The binder covers an acidic stretch of the target, a DUF3240 domain-containing protein from Fusobacteriales. Helices and neighboring loops form this surface, where aspartates and glutamates surround a patch of leucine, isoleucine and alanine.

Target sequence: MYFMFLKIIDIDYKDDIFLALESVEIDKASYVEGNNLDSILRDEMPIFKGFFKTEEDKSKKVILITALVKEKKQIDDFINILKEADIDIENDDIIRVVAWKVDYIFDKIEKS

Starting design, a 64-residue minibinder: MMEFDEEFLYKLIEKLIEAIKNPPNKKVYRKRRRKLKIFYVIAKRRLGNDPSLQKLLKKVGRKL

Folding the sequences together gives this model.
Amino acid sequence: MYFMFLKIIDIDYKDDIFLALESVEIDKASYVEGNNLDSILRDEMPIFKGFFKTEEDKSKKVILITALVKEKKQIDDFINILKEADIDIENDDIIRVVAWKVDYIFDKIEKS
Amino acid sequence: MMEFDEEFLYKLIEKLIEAIKNPPNKKVYRKRRRKLKIFYVIAKRRLGNDPSLQKLLKKVGRKL
């Protein structure tokens, strides 16, 4: 069991990333919308105001996703699906993902 | 959990192919094409040996 922390840096890809997550059965995920700290610092420094006024307002938001993932393979497949779909996550700042093994889980007992 | 069975993928891919033909603008076209590409990748991974879908997948692959 792994805990996955996924950041969507370019939210234009939000729907694509959600679809890819569901396709590999990472479907018990939660997300929050956050702010890019870099864009906040630019807005609070008046000397830079105007320099970043192209499409930066759309890039001020990020999405943070947490999920419990049963197998590392699901994360590997998620990454490969994005690459195979020509989403250039290796060269562009689109996502960032980390995952680690979980030593303790408290959850509702699943009755099947 | 969304079920990616053969019938669902087939119908969705056909709808996306039609939606690419008459987009209202280039931004919508790029998003629809990107969604078609990711569904194509998912379908190819799950249903690559299904003969009834292989013709559709080859047709979509030529357009992508």
């Amino acid at each position: 069991m792994y805990f996955m922390f996924l950041k969507i840096i370019d939210i234009d890809y939000k729907d694509d990333i959600f679809l890819a997550l569901e396709s590999v059965e990472i479907d018990k995920a939660s997300y929050v919308e956050g702010n890019n700290l870099d864009s906040i610092l630019r807005d609070e420094m008046p000397i830079f105001k105007g320099f970043f006024k192209t499409e930066e307002d759309k890039s001020k938001k990020v999405i943070l996703i947490t999920a419990l993932v049963k197998e590392k393979k699901q994360i590997d497949d998620f990454i490969n699906i994005l690459k195979e779909a020509d989403i250039d996550i290796e060269n562009d700042d689109i996502i960032r993902v980390v995952a680690w093994k979980v030593d303790y889980i408290f959850d509702k007992i699943e009755k099947s | 959990m969304m079920e990616f069975d053969e019938e669902f993928l087939y119908k969705l891919i056909e709808k996306l192919i039609e939606a690419i033909k008459n987009p209202p603008n280039k931004k919508v076209y790029r998003k629809r094409r990107r969604k078609l590409k990711i569904f194509y990748v998912i379908a190819k991974r799950r249903l690559g040996n299904d003969p009834s879908l292989q013709k559709l997948l080859k047709k979509v692959g030529r357009k992508l």

All structures and effects on binding described here come from prediction, and none from laboratory measurement. Each trial mutates the baseline, the best design so far, and is compared with it. Mutated residues are always the binder's, and the partners they touch are the target's.

What happens with Met2Leu, Lys31Ile, Ile38Pro and Phe39Tyr? Met2, in the opening loop, touches the target's Glu22. On the binder's second helix, Lys31 pairs with Asp12, Ile38 rests against Asp16, Ala20, Ile81 and Ala85, and Phe39 meets Leu19. Predicted binding is much weaker, with no reliable placement of the binder. Proline probably disrupts the contact helix, though the other mutations may contribute.

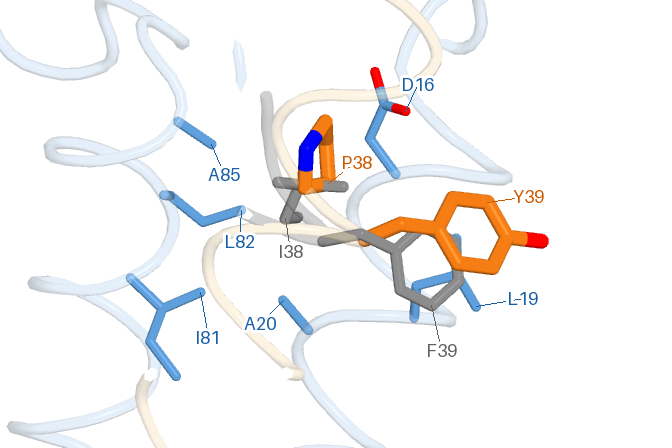
Ile38Pro and Phe39Tyr near Asp16, Leu19 and Ile81, with old side chains gray, new ones orange and target residues blue. Dashes in these pictures mark polar contacts in a single prediction; some don't hold up in repeat predictions, and the text doesn't count them.

How do Lys27Glu, Arg34Lys, Ile38Val and Arg46Lys fare? Lys27 has no lasting partner, and Ile38 lies on the nonpolar patch. Arg34 forms salt bridges with the target's Asp12 and Asp16, hydrogen-bonds to the Asp12 backbone and leans on Tyr13, while Arg46 bonds to the Ser23 backbone. The result is a predicted loss and an uncertain pose. Lysine at 34 keeps the charge but may be unable to reproduce arginine's branched hydrogen bonding.

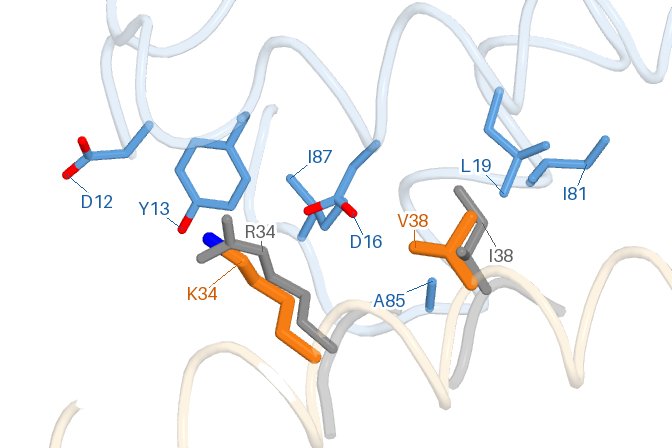
Ile38Val and Arg34Lys beside the target's Asp12, Tyr13, Asp16 and Ala85.

What do Met2Asn and Phe4Met do to the opening loop? Met2 holds the target's Glu22, partly through a backbone hydrogen bond, and Phe4 covers Leu19, Glu22 and Ser23. Predicted binding is about the same, and the baseline stays. Neither new residue keeps a partner, while the binder's Ile38 trades Ala20 and Ile81 for Ile87. The loop's contacts seem dispensable here.

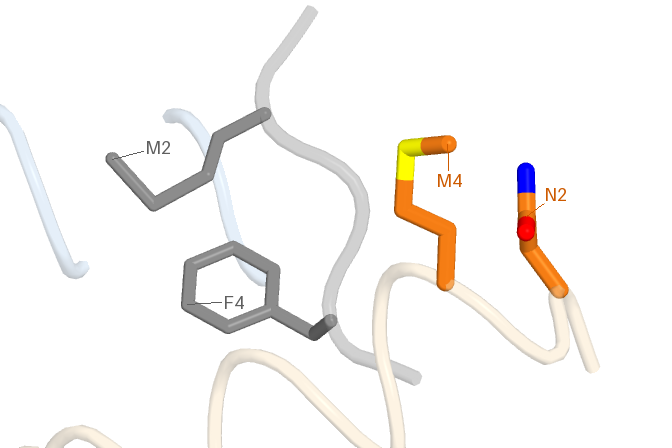
Phe4Met and Met2Asn, with the old binder overlaid on the new pose.

What follows from Arg34Lys with Lys35Gly? Arg34 bridges the target's Asp12 and Asp16, whereas Lys35 makes no consistent contact. The calculation strongly disfavors the pair and cannot place the binder with confidence. Flexible glycine may loosen the helix just where lysine offers fewer hydrogen bonds.

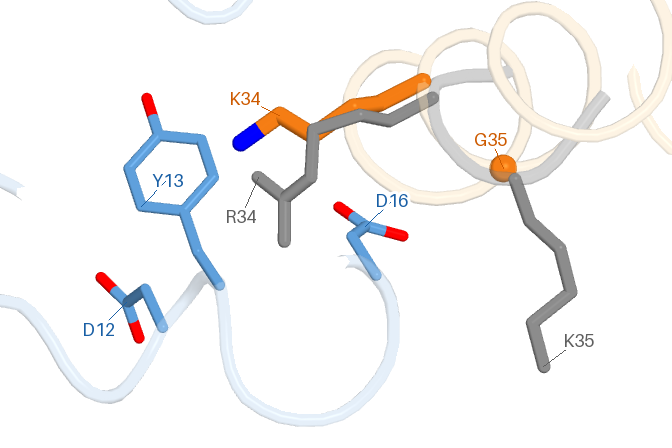
Arg34Lys and Lys35Gly near the target's Asp12, Tyr13 and Asp16.

How does the design respond to Met1Asn, Phe4Gln and Arg45Pro? Met1 touches the target's Glu25 and Phe4 covers Leu19, Glu22 and Ser23. Arg45, late in the second helix, pairs with Asp77 and Glu84 and lies against Ile81. This variant is a poorer predicted binder, with no dependable pose. Proline is a likely cause, since it cannot donate the backbone hydrogen bond a helix needs.

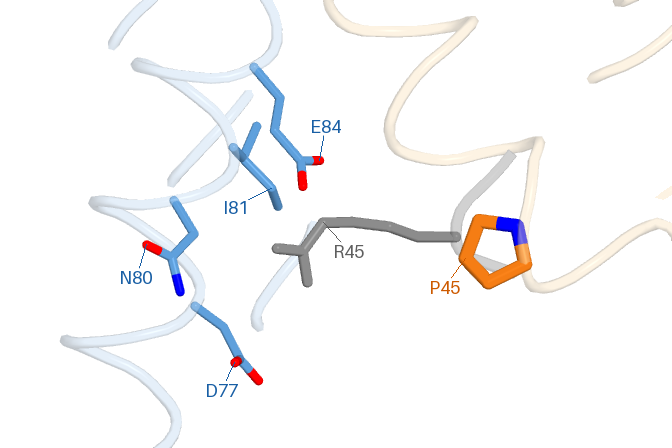
Arg45Pro beside the target's Asp77, Ile81 and Glu84.

And Met2Arg, Phe4Lys, Phe39Ala and Arg45Met? The first three old residues gather around the target's Leu19 and Glu22, and Arg45 bridges Asp77 and Glu84. Predicted binding is essentially unchanged, so the baseline stands. Positions 2, 4 and 39 lose their partners, but Met45 still touches Ile81, and the binder's Ile42 gains Leu19 and Ile81. Nonpolar contact may offset the missing salt bridges.

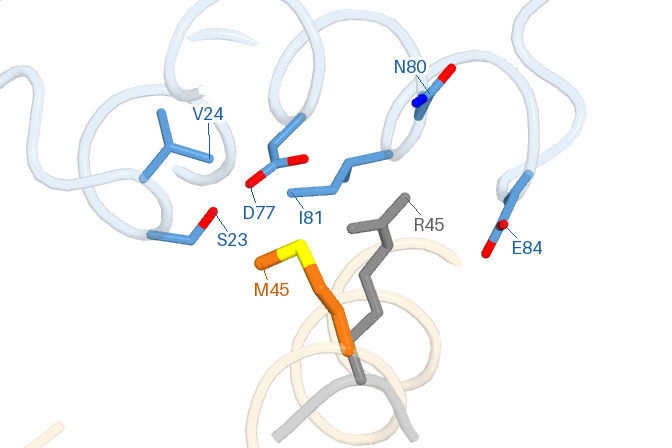
Arg45Met near the target's Asp77, Ile81 and Glu84.

What comes of Glu7Lys, Lys35Phe, Ile38Val and Arg46Lys? Glu7, on the first helix, and Lys35 have no regular partners. Ile38 sits on the nonpolar patch, and Arg46 bonds to the target's Ser23 backbone. The modelled interface improves, and all four mutations enter the baseline. Phe35 lies across Asp15, Asp16 and Leu19, Val38 touches Asp16, Leu19 and Ala85, and Lys46 keeps the Ser23 bond. The binder's Arg34 also reaches Ile87, and its Ile42 reaches Leu19. The ring's added coverage is a plausible reason, though it is not tested alone.

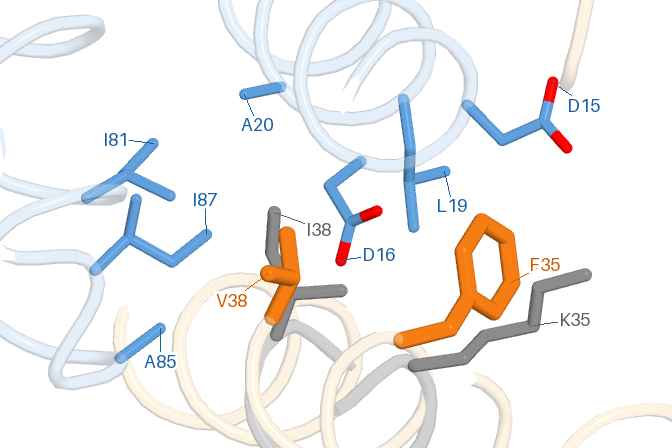
Ile38Val and Lys35Phe near the target's Asp15, Asp16, Leu19 and Ala85.

Where do Met1Phe, Met2Ile, Phe4Ile and Lys31Arg lead? Met1 grazes the target's Glu22 and Asp27, Met2 touches Leu19 and Glu22, and Phe4 meets Ser23. Lys31 both rests on Asp12 and pairs with its charge. Predicted binding is weaker. The loop residues disengage, and Arg31 keeps only the salt bridge. Earlier designs tolerate losing loop contacts, so the cause is unclear.

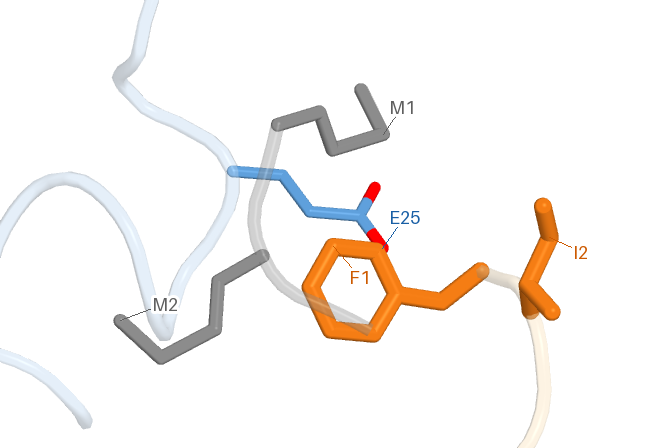
Met1Phe and Met2Ile near the target's Glu25, with the old binder overlaid on the new pose.

What is the effect of Phe35Tyr and Val41Arg? Phe35 covers the target's Asp15, Asp16 and Leu19, and Val41 nestles against Ile81, Glu84 and Ala85. A large predicted loss follows, and the pose becomes uncertain. Arginine may be too bulky and polar for valine's site, or tyrosine's hydroxyl may fit poorly.

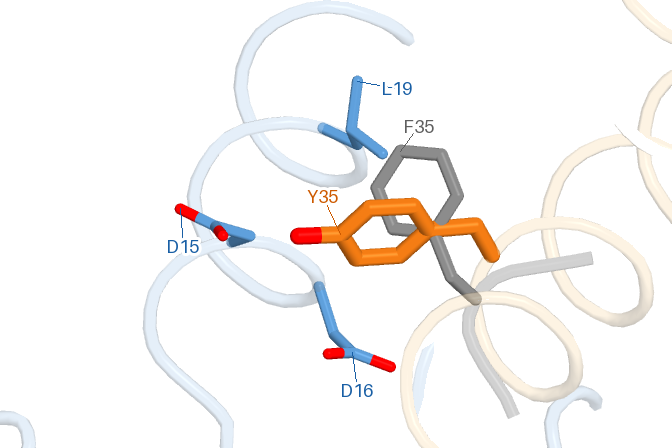
Phe35Tyr beside the target's Asp15, Asp16 and Leu19.

How about Tyr10Arg and Ile13Leu? Both old residues belong to the binder's first helix, and neither regularly touches the target. Predicted binding is much stronger, and both mutations are carried forward. The new side chains also stay off the target, although the binder's Phe4 now meets Leu19 and Glu22. Contacts explain little here. Better helix arrangement or added positive charge facing an acidic target might be responsible.

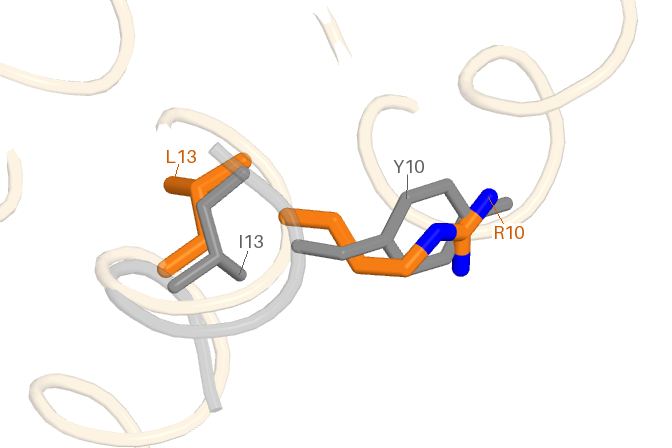
Tyr10Arg and Ile13Leu, with no target residue close enough to draw.

What do Arg34Asn and Lys37Val bring? Arg34 engages the target's Asp12, Tyr13, Asp16 and Ile87, while Lys37 rests on Ala85 and pairs with Asp86. The variant is a far poorer predicted binder and has no trustworthy placement. Short, neutral side chains cannot make these salt bridges, which probably accounts for the loss.

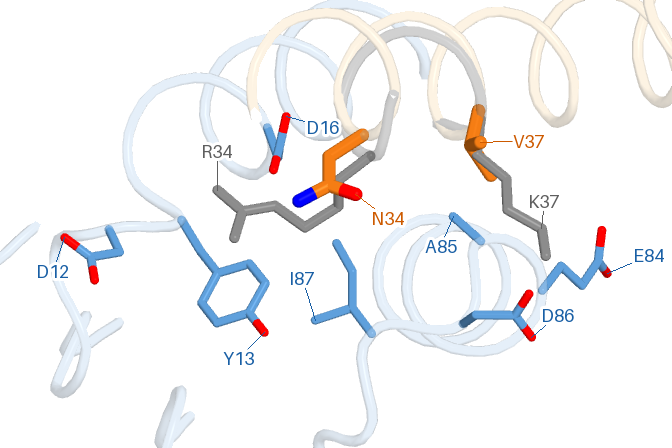
Arg34Asn and Lys37Val near the target's Asp12, Asp16 and Asp86.

What happens under Arg34Val, Phe35Ile and Phe39Leu? Arg34 bridges the target's Asp12 and Asp16, Phe35 spans Asp15, Asp16 and Leu19, and Phe39 touches Leu19. The modelled interface deteriorates sharply. Val34 retains only Tyr13 and Ile87, Ile35 loses Asp15, and Leu39 still meets Leu19. Much of the nonpolar contact survives, which points to arginine's polar bonds as the main thing missing.

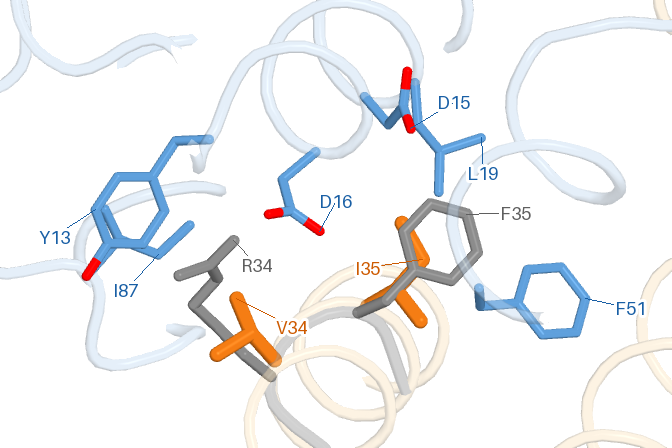
Arg34Val and Phe35Ile near the target's Tyr13, Asp16 and Leu19, with the old binder overlaid on the new pose.

How do Met1Leu, Met2Leu, Phe39Leu and Ile42Leu compare? The methionines only brush the target's Glu22, Phe39 touches Leu19, and Ile42 fits among Leu19, Ser23 and Ile81. The calculation heavily disfavors the set and leaves its position in doubt. All four sites remain hydrophobic, so shape may be the issue, perhaps leucine's different branching at 42.

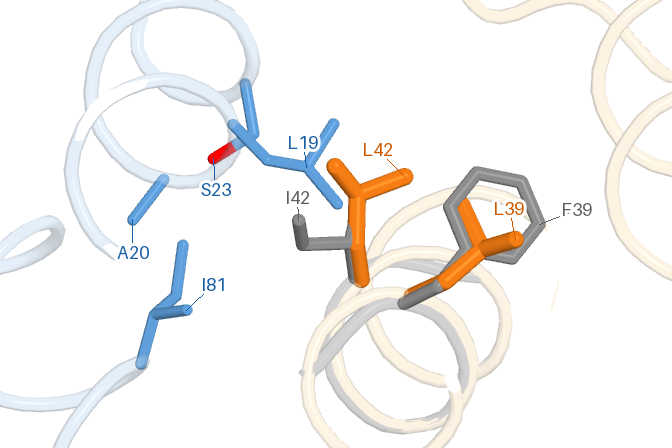
Ile42Leu and Phe39Leu beside the target's Leu19, Ser23 and Ile81.

What results from Arg34Met, Val38Ala and Arg45Asn? The arginines pair with acids at opposite ends of the target site, and Val38 touches Asp16, Leu19 and Ala85 between them. The predicted loss is large, with no convincing pose. The set removes two charges and shrinks a central side chain. Since an earlier design tolerates Arg45Met, the lost charge at 34 probably matters more than that at 45.

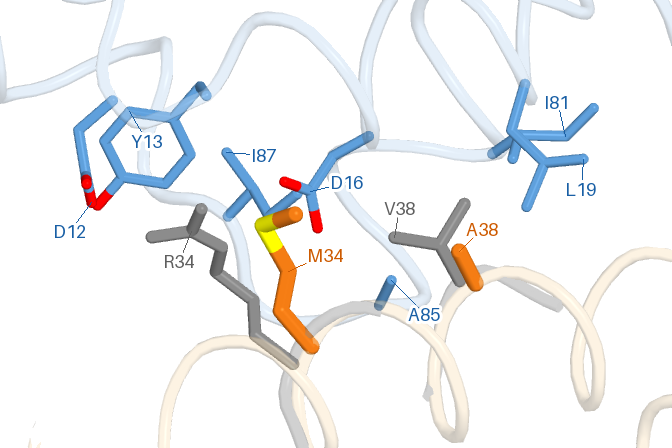
Arg34Met and Val38Ala near the target's Asp12, Asp16 and Ala85, with the variant overlaid on the earlier pose.

And Lys31Val, Phe39Val and Ile42Thr? Lys31 pairs with the target's Asp12, Phe39 meets Leu19, and Ile42 touches Leu19, Ser23 and Ile81. Predicted binding is far weaker, and the placement is unreliable. Valine cannot form the salt bridge, and threonine brings a hydroxyl to a largely nonpolar spot. Either could contribute.

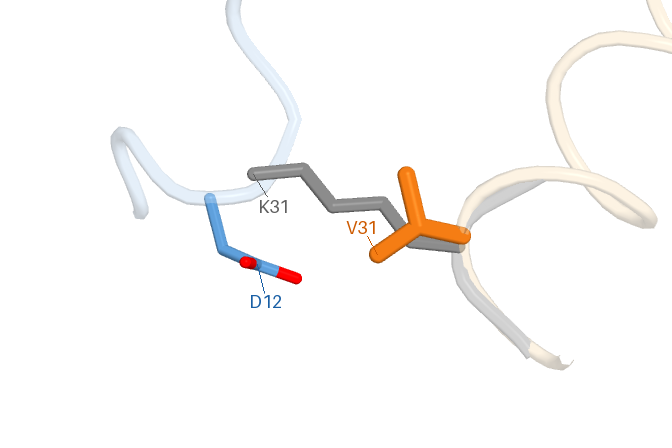
Lys31Val beside the target's Asp12, with the variant overlaid on the earlier pose.

What do Phe4Tyr, Arg34Tyr and Lys46Met change? Phe4 covers the target's Leu19, Glu22 and Ser23, Arg34 holds Asp12 and Asp16, and Lys46 bonds to the Ser23 backbone. The modelled interface deteriorates greatly, and no pose is well supported. Tyrosine lacks arginine's charge and methionine lacks lysine's hydrogen-bond donor, so both ends of the helix probably lose grip.

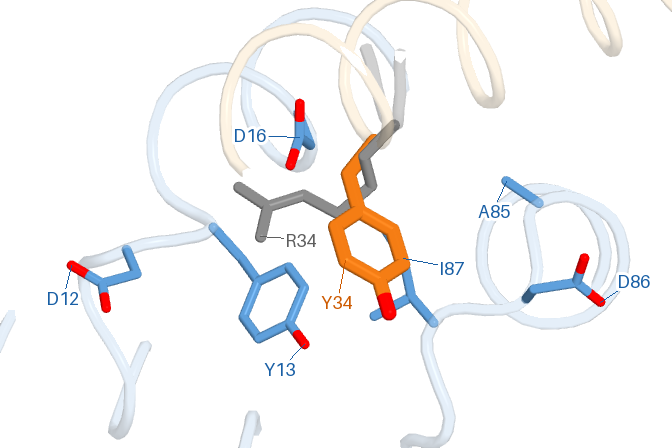
Arg34Tyr near the target's Asp12, Tyr13 and Asp16.

How does the design fare with Met2Ile, Phe39Ala and Gln54Arg? Met2 skims the target's Glu22, Phe39 rests on Leu19, and Gln54, on the third helix, has no partner. There is a predicted gain, and all three mutations join the baseline. Ile2 and Ala39 make only faint contact, and Arg54 makes no lasting one. The binder's Leu12 now reaches Leu19 as Val38 leaves it, and Met1 meets Asp27. Removing the ring may make room for Leu12, and the added charge may also help.

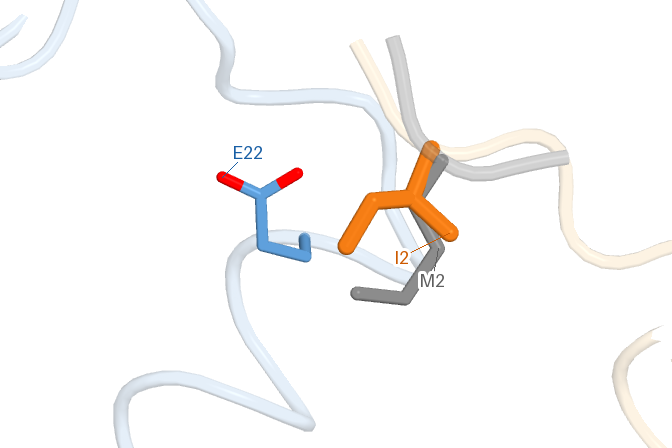
Met2Ile beside the target's Glu22.

What comes of Leu12Lys and Ile42Val? The binder's Leu12 touches the target's Leu19, and Ile42 touches Leu19, Ser23 and Ile81. The variant is a poorer predicted binder, and the baseline is kept. Lys12 only grazes Leu19, Val42 loses it, and the binder's Met1 leaves Asp27. Although Val38 returns to Leu19, thinner nonpolar cover of that leucine is the likely cause.

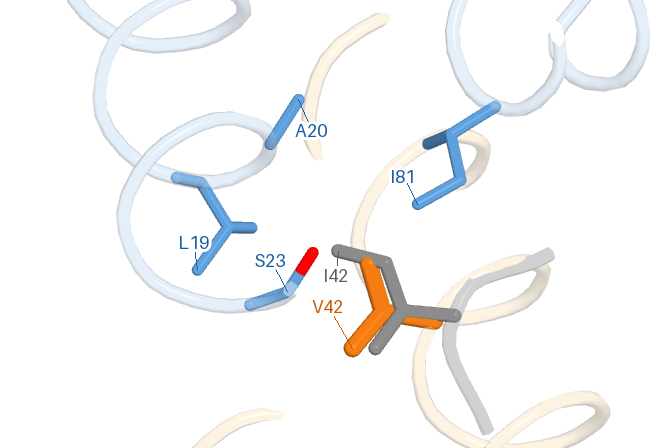
Ile42Val near the target's Leu19, Ser23 and Ile81.

The best design overall carries Met2Ile, Glu7Lys, Tyr10Arg, Ile13Leu, Lys35Phe, Ile38Val, Phe39Ala, Arg46Lys and Gln54Arg. Its predicted binding is much stronger than the starting design's, and its interface is modelled with confidence.

Final sequence: MIEFDEKFLRKLLEKLIEAIKNPPNKKVYRKRRRFLKVAYVIAKRKLGNDPSLRKLLKKVGRKL

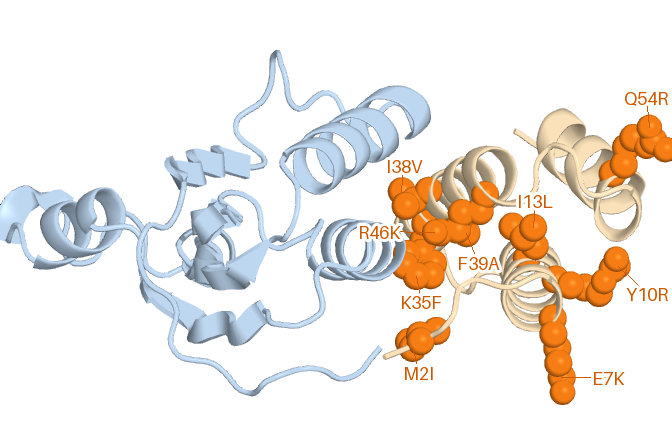
The final complex, with the target pale blue, the binder pale orange and side chains that differ from the start as orange spheres.

What does this target want from a binder? The predictions favor an intact helix with a nonpolar center and positive side chains around it, though every trial combines mutations, so single positions are judged by inference. Arginine at binder position 34, facing the target's Asp12 and Asp16, has the most support, as every set that replaces it gives a predicted loss. Lys31 and Lys37 pair with the target's Asp12 and Asp86, and lysine or arginine at 46 bonds to its Ser23 backbone. Arg45 reaches the target's Asp77 and Glu84, although methionine there is tolerated in one combination.

In the center, the calculation favors the binder's Phe35, Val38, Val41, Ile42 and Leu12 over the patch formed by the target's Leu19, Ile81 and Ala85, with room left by alanine at 39. The opening loop appears more forgiving, and the Arg10 and Leu13 pair is favored without touching the target. The predictions argue against proline or glycine in the contact helix, neutral replacements for the basic residues at 31, 34 and 37, and polar or reshaped side chains on the nonpolar patch.